# Fitting a helical minibinder to a bacterial response regulator

The target is a response regulator from a Bacteroidota bacterium, possibly just one domain of the protein.

Target sequence: MKHKLVLLVDDDADNNFVNAWILKKEFAEEVEAKQSAQEAIEYLRQRSNLRLELPSVIFLDIRMPIMDGFAFLDEFEKLSSHVKENCKIVMLSSSFDKSDYNRAMDNSHVVKYINKPLTPEALNDIK

The starting design is a 66-residue minibinder with two helices: QAEGLSEEELEEKLDAFIAELQEFLEENKGDKEARKEFREEYPPFYEAVKNYMRQERERRRRRRAQ

The two are predicted to dock like this:
């Protein structure tokens, strides 16, 4: 069963392009992409305030300029309970780092940590 | 010859392109000149992916409206 809406957060437009294709094939009906954590937080806030569909899954890159994936998690925690209860986070990393993994998985909103590249197989256990 | 491809055959070609792009991005992190050259060599494939995704969205909207 496909998700209705998911969100990609990655400062690299080429990564968003590739990952949007992969996600739209079997995982999601619609994919929204943002190139900064700041834009993604504002997007979530606006959709919640307007009572629009929230992304059920957020694919969040760790390494981004200005506001990285961990800073995103800090700002995400400040959003409404409606957002936090309806949006699950999957962290994406370009290389495995045990410290990053442990830090990401300690966050109650993070349900999975994936080493890039994002593959259809990596999506199989995300509900 | 793209017009003669079934939807399934086109999807397979675009899957192959995306896989090649994904590998290219991993091998050329931070190399802006290599990325520019890749985009300039493959613009029809980028547009084909965008068009395919737009058409899939349109088909879903039509099915749900019925």
């Amino acid at each position: 069963m496909k998700h209705k809406l998911v969100l990609l957060v990655d400062d690299d437009a080429d990564n968003n392009f590739v990952n949007a294709w992969i996600l739209k094939k079997e995982f999601a009906e619609e994919v929204e992409a943002k190139q900064s954590a700041q834009e993604a937080i504002e997007y979530l806030r606006q959709r919640s305030n307007l009572r629009l569909e929230l992304p059920s899954v957020i694919f969040l890159d760790i390494r981004m300029p200005i506001m990285d994936g961990f800073a995103f998690l800090d700002e995400f925690e400040k959003l409404s309970s409606h957002v936090k209860e309806n949006c699950k986070i999957v962290m994406l990393s370009s290389s495995f780092d045990k410290s990053d993994y442990n830090r990401a998985m300690d966050n109650s909103h993070v349900v999975k940590y994936i080493n890039k590249p994002l593959t259809p197989e990596a999506l199989n256990d995300i509900k | 010859q793209a017009e003669g491809l079934s939807e399934e055959e086109l999807e397979e070609k675009l899957d192959a392109f995306i896989a090649e792009l994904q590998e290219f991005l991993e091998e050329n992190k931070g190399d802006k000149e290599a990325r520019k050259e890749f985009r300039e060599e493959y613009p029809p494939f980028y547009e084909a992916v965008k068009n395919y995704m737009r058409q899939e969205r349109e088909r879903r909207r039509r099915r749900r409206a019925q």

The site centres on a target helix that displays Phe17, Val18 and Trp21, with Asp14 at one end and Lys24 and Lys25 at the other. Glu29, Glu30 and the loop around Pro117 lie at its edges. All structures and outcomes here come from computation, and none from measurement.

## Mutant 1

The Ile18→Leu, Arg39→Met mutant is set against the starting design, and its predicted binding is far inferior. Binder Ile18 sits on helix 1 against target Phe17, Val18 and Trp21, while Arg39 on helix 2 pairs with target Asp14. No reliable pose emerges for the mutant. Leucine branches differently and methionine has no charge, so either could be responsible.

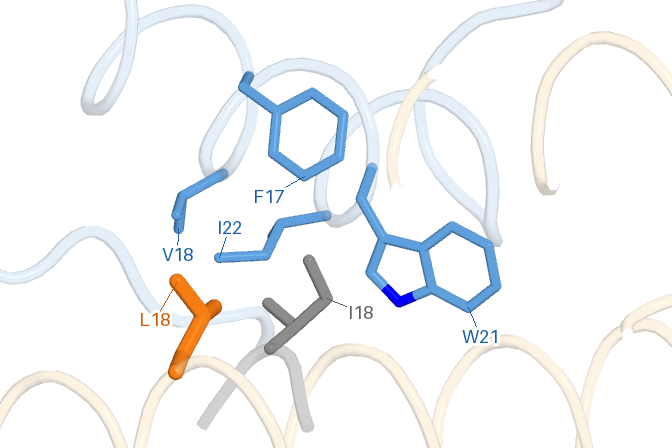
Ile18→Leu laid onto the earlier pose near target Phe17, Val18, Trp21 and Ile22, with the old side chain gray, the new one orange and target residues blue. The close-ups each come from a single predicted structure, whose polar contacts are dashed; the discussion ignores those that don't recur across predictions.

## Mutant 2

With Met53→Gln and Arg64→Glu, predicted binding resembles that of the running best. On helix 2, Gln53 keeps methionine's contacts with target Trp21 and Lys24 but loses Ala20. Glu64 replaces a salt bridge to target Glu29 with a like-charge approach, and binder Arg60 loses its hydrogen bond to the target Lys24 backbone. Either these losses matter little or something offsets them.

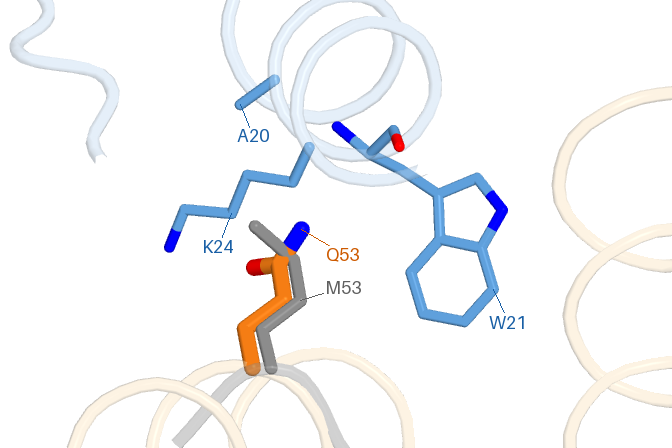
Met53→Gln beside target Ala20, Trp21 and Lys24.

## Mutant 3

The binder is changed by Leu14→Ile and Leu21→Phe, both on helix 1, with no net effect on predicted binding. Ile14 rests on target Trp21 as leucine did. The larger Phe21 keeps target Phe17 and Val18 and also reaches Asp14. Elsewhere, binder Arg57 stops packing on target Glu30 and sits clear of Lys24. The starting design remains the running best.

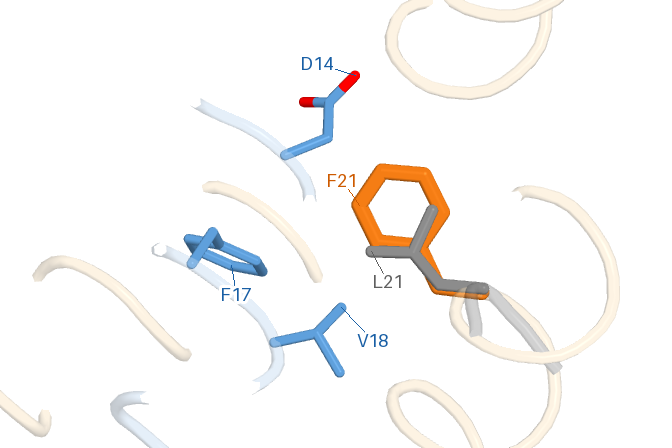
Leu21→Phe with target Asp14, Phe17 and Val18.

## Mutant 4

Set against the running best, the Arg39→Lys, Val49→Arg mutant is predicted to be inferior. Its placement is uncertain. Lysine keeps the charge that paired with target Asp14, though with less reach. Binder Val49 lies against target Phe17 and Trp21 from helix 2, and a long, charged arginine is plausibly hard to accommodate there.

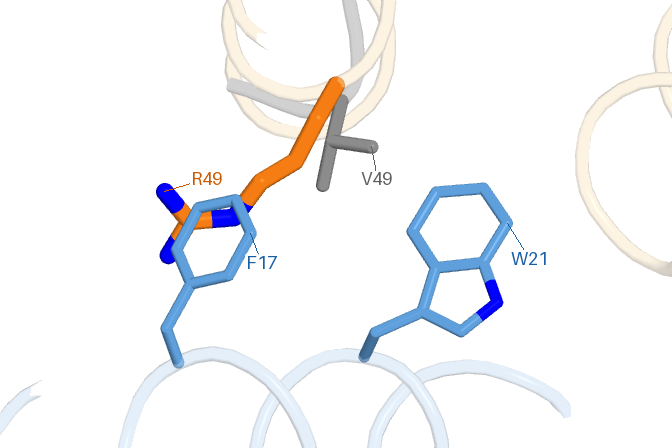
Val49→Arg superimposed on the earlier pose, by target Phe17 and Trp21.

## Mutant 5

With Asp15→Gln and Lys50→Gln, modelled binding trails that of the running best. Binder Asp15, on helix 1, hydrogen-bonds to target Trp21 and forms a salt bridge with Lys25; Lys50, on helix 2, lies against target Phe17. The mutant has no dependable pose. Glutamine cannot make that salt bridge, which may be the cost, though the mutations are not separated.

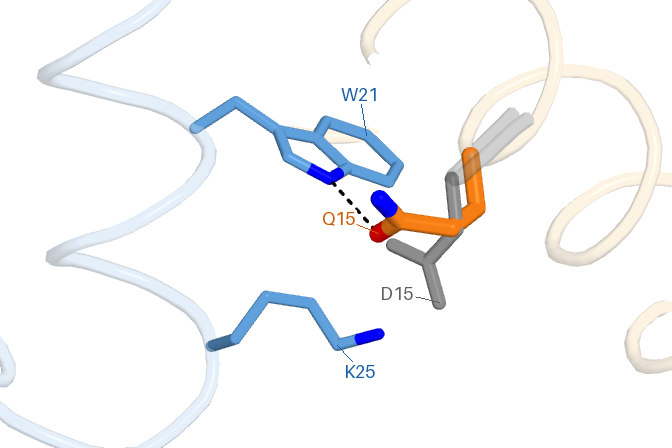
Asp15→Gln near target Trp21 and Lys25.

## Mutant 6

The mutations are Leu25→Phe, Tyr52→Phe and Arg57→Asn, and what follows is a large predicted impairment. Originally, binder Leu25 touches target Asp14, Tyr52 leans on Trp21, and Arg57 pairs with Glu30. The mutant adds bulk, removes a hydroxyl and drops a charge all at once, and without a credible pose I cannot apportion the blame.

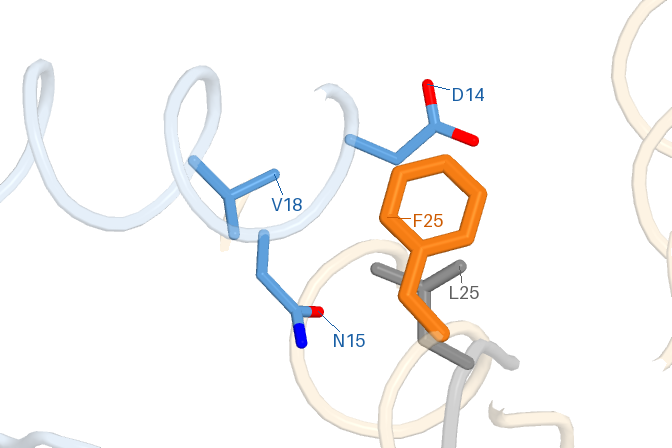
Leu25→Phe near target Asp14, Asn15 and Val18.

## Mutant 7

The Leu21→Tyr, Lys29→Pro, Met53→Gln mutant is predicted to be inferior to the running best. Its docking is unresolved. Gln53 was accommodated in mutant 2, which turns suspicion to the other mutations. Tyr21 would bring a hydroxyl toward target Phe17 and Val18, and proline constrains the binder loop where Lys29 only grazed target Ser94.

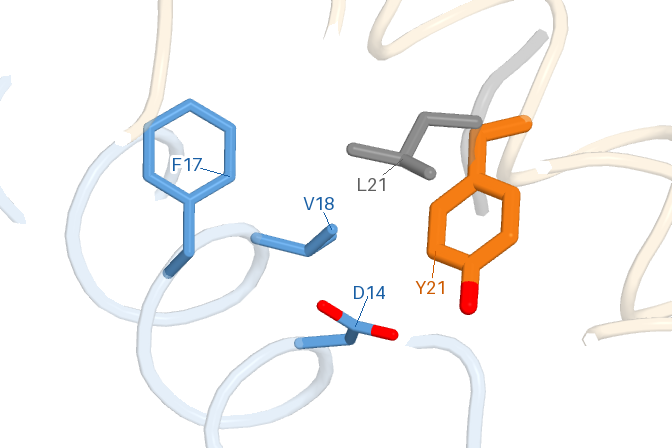
Leu21→Tyr by target Asp14, Phe17 and Val18.

## Mutant 8

With Ile18→Met and Leu25→Lys, predicted binding falls far behind the running best. No trustworthy pose is found. Methionine puts a flexible chain where isoleucine met target Phe17, Val18 and Trp21. Lysine might seem a natural partner for target Asp14, but it replaces a leucine that could be needed for nonpolar packing.

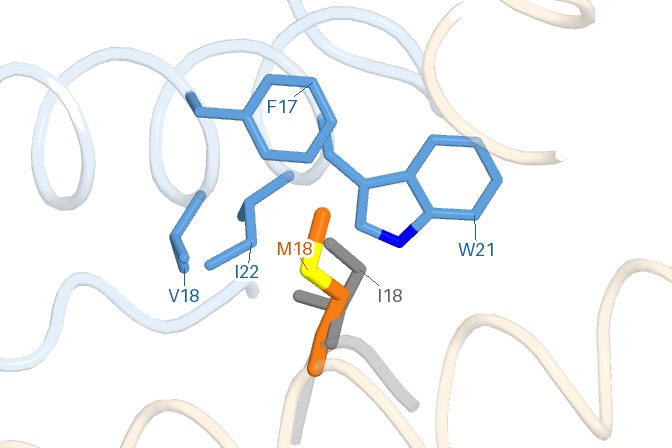
Ile18→Met among target Phe17, Val18, Trp21 and Ile22.

## Mutant 9

The binder takes Lys29→Leu, Lys50→Tyr and Arg57→Lys, and predicted binding is impaired. These mutations alter the loop near target Ser94, a contact with target Phe17 and the salt bridge to target Glu30, respectively. Lysine preserves the charge at 57 without arginine's geometry, but the pose is too uncertain to show whether that matters.

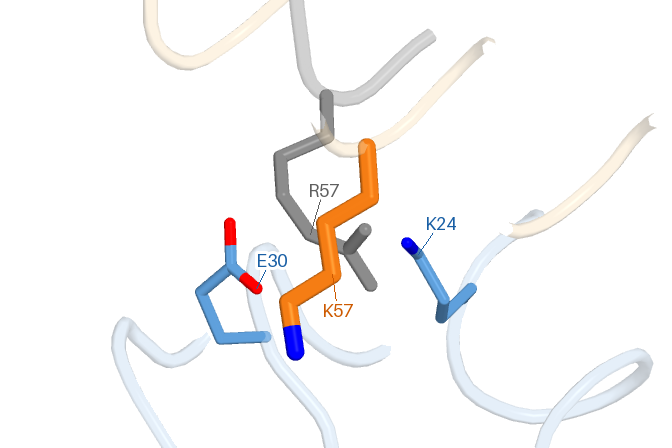
Arg57→Lys with target Lys24 and Glu30.

## Mutant 10

Against the running best, the Ile18→Val, Gln22→Pro, Lys29→Glu mutant is computed to be far inferior. It has no convincing pose. Binder Gln22 packs against target Val18 and Pro117 and hydrogen-bonds to the Leu118 backbone. Proline cannot supply that bond and is likely to distort helix 1, while valine offers the target's hydrophobic patch less surface than isoleucine.

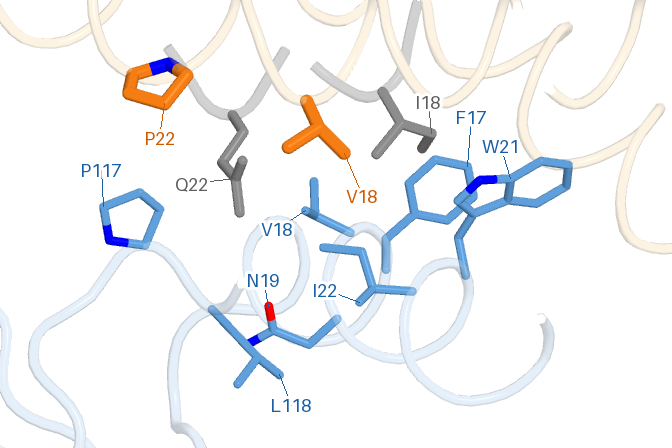
Ile18→Val and Gln22→Pro overlaid on the earlier pose, with target Phe17, Val18, Trp21, Pro117 and Leu118.

## Mutant 11

With Phe17→Gly, Arg35→Tyr and Met53→Phe in the binder, expected binding trails the running best by a wide margin. The model cannot place this mutant reliably. The binder's own Phe17 only brushes the target's Phe17, but glycine could weaken helix 1. Tyr35 cannot make arginine's salt bridges to target Asp12 and Asp14, and Phe53 may crowd target Ala20, Trp21 and Lys24.

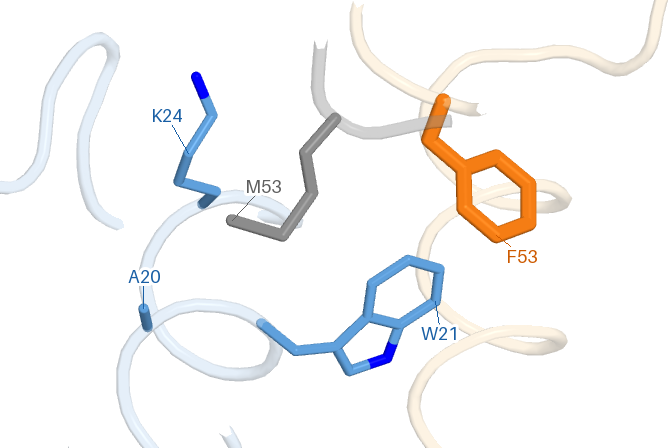
Met53→Phe mapped onto the earlier pose beside target Ala20, Trp21 and Lys24.

## Mutant 12

The binder is changed by Glu11→Trp and Arg35→Tyr, and a large impairment is predicted. Glu11, on helix 1, pairs with target Lys25, and Arg35, on helix 2, with the two target aspartates. Both become bulky, neutral aromatics. With no firm pose, lost charge and poor fit cannot be told apart.

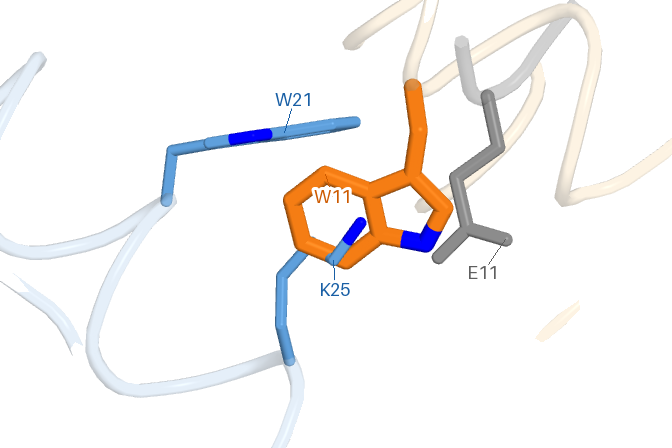
Glu11→Trp placed on the earlier pose near target Trp21 and Lys25.

## Mutant 13

The Leu5→Met, Leu21→Phe, Glu26→Met mutant is set against the running best, and its predicted binding is superior. Met5, in a loop, makes no steady target contact. Phe21 again spans target Asp14, Phe17 and Val18. Where Glu26 on helix 1 merely skimmed target Lys116, methionine lies against both Lys116 and Pro117, and binder Ile18 now reaches target Ile22. Binder Arg57 loses its packing on target Glu30, and Arg60 its bond to the Lys24 backbone.

Phe21 brought no net gain in mutant 3, so the broader nonpolar contact of Met26 is an attractive explanation, although it is not isolated. All three mutations carry forward.

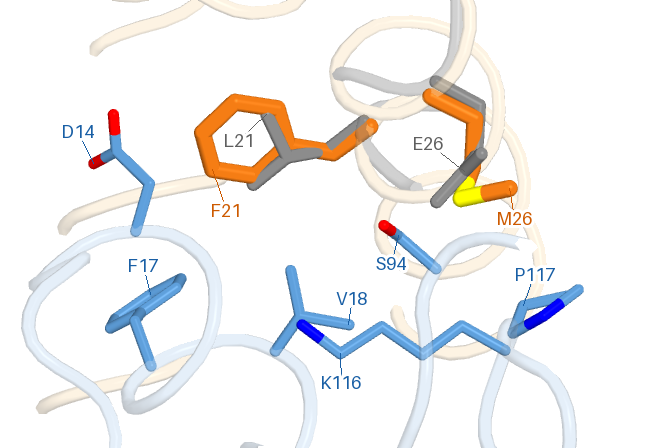
Leu21→Phe and Glu26→Met with target Asp14, Phe17, Val18, Lys116 and Pro117.

## Mutant 14

With Phe21→Ile and Arg60→Lys, predicted binding trails the new running best. The pose becomes unreliable. Isoleucine gives up the ring that covered target Asp14, Phe17 and Val18. Binder Arg60, on helix 2, engages both the target Glu29 backbone and the Glu30 carboxylate, a double role that lysine may fill less well.

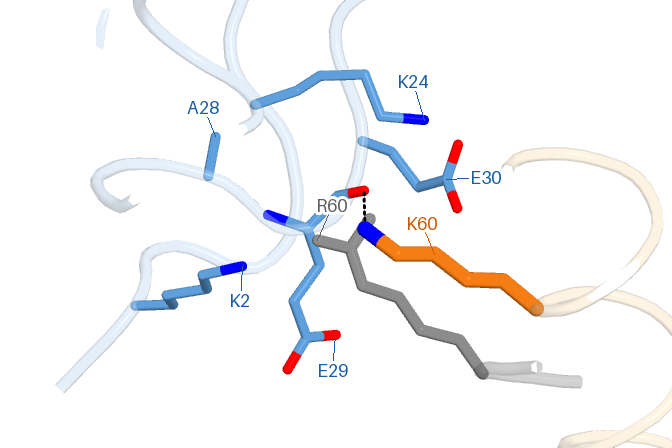
Arg60→Lys near target Lys24, Glu29 and Glu30.

## Mutant 15

The binder receives Pro43→Ala and Met53→Gln, and what follows is a large predicted enhancement. Neither residue at 43 touches the target steadily, and Gln53 keeps only target Trp21, losing Ala20 and Lys24. The contacts therefore do not explain the gain. Replacing proline may steady helix 2, and Gln53 gave no gain in its earlier combinations, but the background has changed too. Both mutations join the running best.

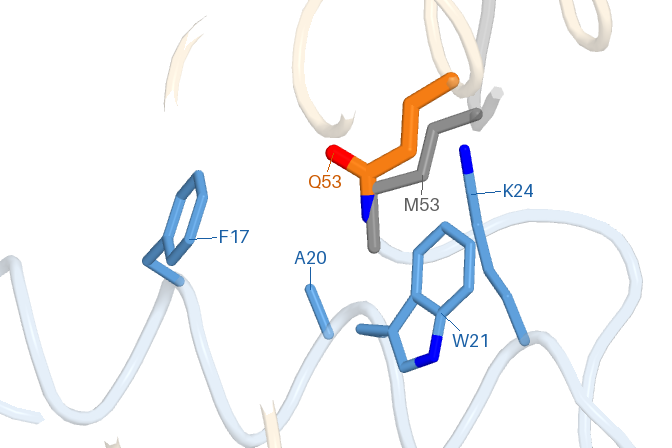
Met53→Gln with target Phe17, Ala20, Trp21 and Lys24.

## Mutant 16

The Leu25→Tyr, Arg35→Asn, Gln53→Val mutant is predicted to be far inferior to the running best. It yields no secure pose. Asn35 removes the charge facing target Asp12 and Asp14, and Val53 puts a short, branched side chain beside target Trp21. Tyrosine, like phenylalanine and lysine before it, may fit poorly where binder Leu25 meets target Asp14.

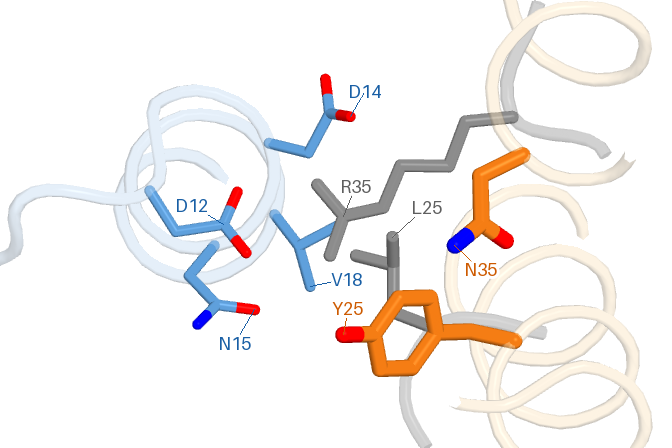
Leu25→Tyr and Arg35→Asn set onto the earlier pose by target Asp12, Asp14, Asn15 and Val18.

## Mutant 17

With Ile18→Met, Gln22→Tyr and Lys29→Thr, modelled binding trails the running best. Tyr22 keeps glutamine's contacts, extends its packing to target Asn19, Ile22 and Leu118, and hydrogen-bonds to Asn19. Binder Leu25 also gains target Val18. However, Met18 loses target Ile22, Met26 loses Pro117, and Thr29 makes no steady contact. Perhaps the ring displaces better-fitting neighbours; in any case, added contacts do not guarantee a better prediction.

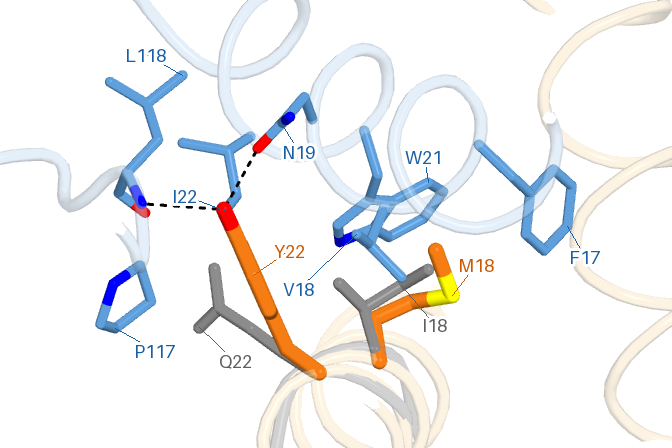
Gln22→Tyr and Ile18→Met with target Phe17, Val18, Asn19, Trp21, Ile22 and Pro117.

## Mutant 18

The binder is changed by Ala2→Leu, Arg35→Ala and Lys50→Ile, and predicted binding is enhanced. Position 2, in a loop, still has no steady target contact. Ala35 gives up both salt bridges and scarcely reaches target Asp14, while binder Arg39 now packs against that aspartate as well as pairing with it. Ile50 keeps the contact with target Phe17, and Gln53 regains target Lys24.

A nonpolar side chain plausibly suits Phe17, though no mutation is isolated. Arg35's salt bridges appear dispensable here, so their loss alone is a weak explanation for mutants 11, 12 and 16. All three mutations are kept.

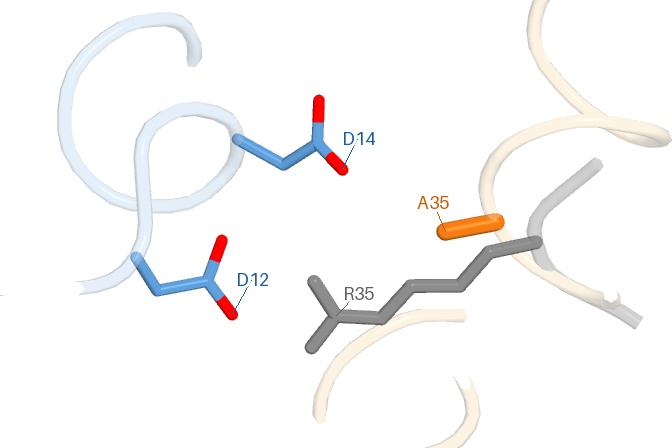
Arg35→Ala near target Asp12 and Asp14.

## The final design

Mutant 18 is the overall best, with a confidently modelled interface and far better predicted binding than the start. It carries Ala2→Leu, Leu5→Met, Leu21→Phe, Glu26→Met, Arg35→Ala, Pro43→Ala, Lys50→Ile and Met53→Gln.

Final sequence: QLEGMSEEELEEKLDAFIAEFQEFLMENKGDKEAAKEFREEYAPFYEAVINYQRQERERRRRRRAQ

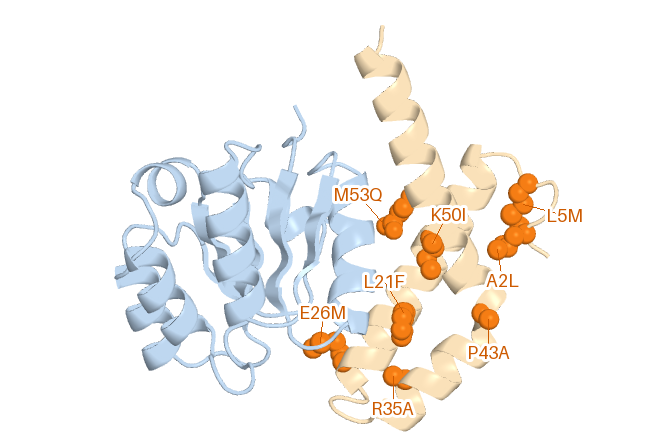
The final complex, with the target pale blue, the binder pale orange and side chains that differ from the start as orange spheres.

## What this target wants

The predictions favor a largely nonpolar cover over target Phe17, Val18 and Trp21. Binder Leu14, Ile18 and Phe21 supply it from helix 1, and Tyr46, Val49, Ile50 and Tyr52 from helix 2, with Gln53 at the rim. Toward the target's Pro117 loop, they favor Gln22 for its backbone hydrogen bond and Met26 for packing.

Around this core, the favored design matches charges: binder Glu11 and Asp15 face target Lys25, Arg39 faces Asp14, and Arg57 and Arg60 face Glu30. The salt bridges from Arg35 and Arg64 look optional, and alanine at 35 and 43 belongs to the best combination.

The predictions argue against replacing binder Ile18, Leu25 or Arg39, since every mutant that did so fared worse. They also discourage proline or glycine in helix 1, a charge at 49 and tyrosine at 35. Because mutations always came in groups, these are preferences inferred from combinations, and no single side chain's contribution is established.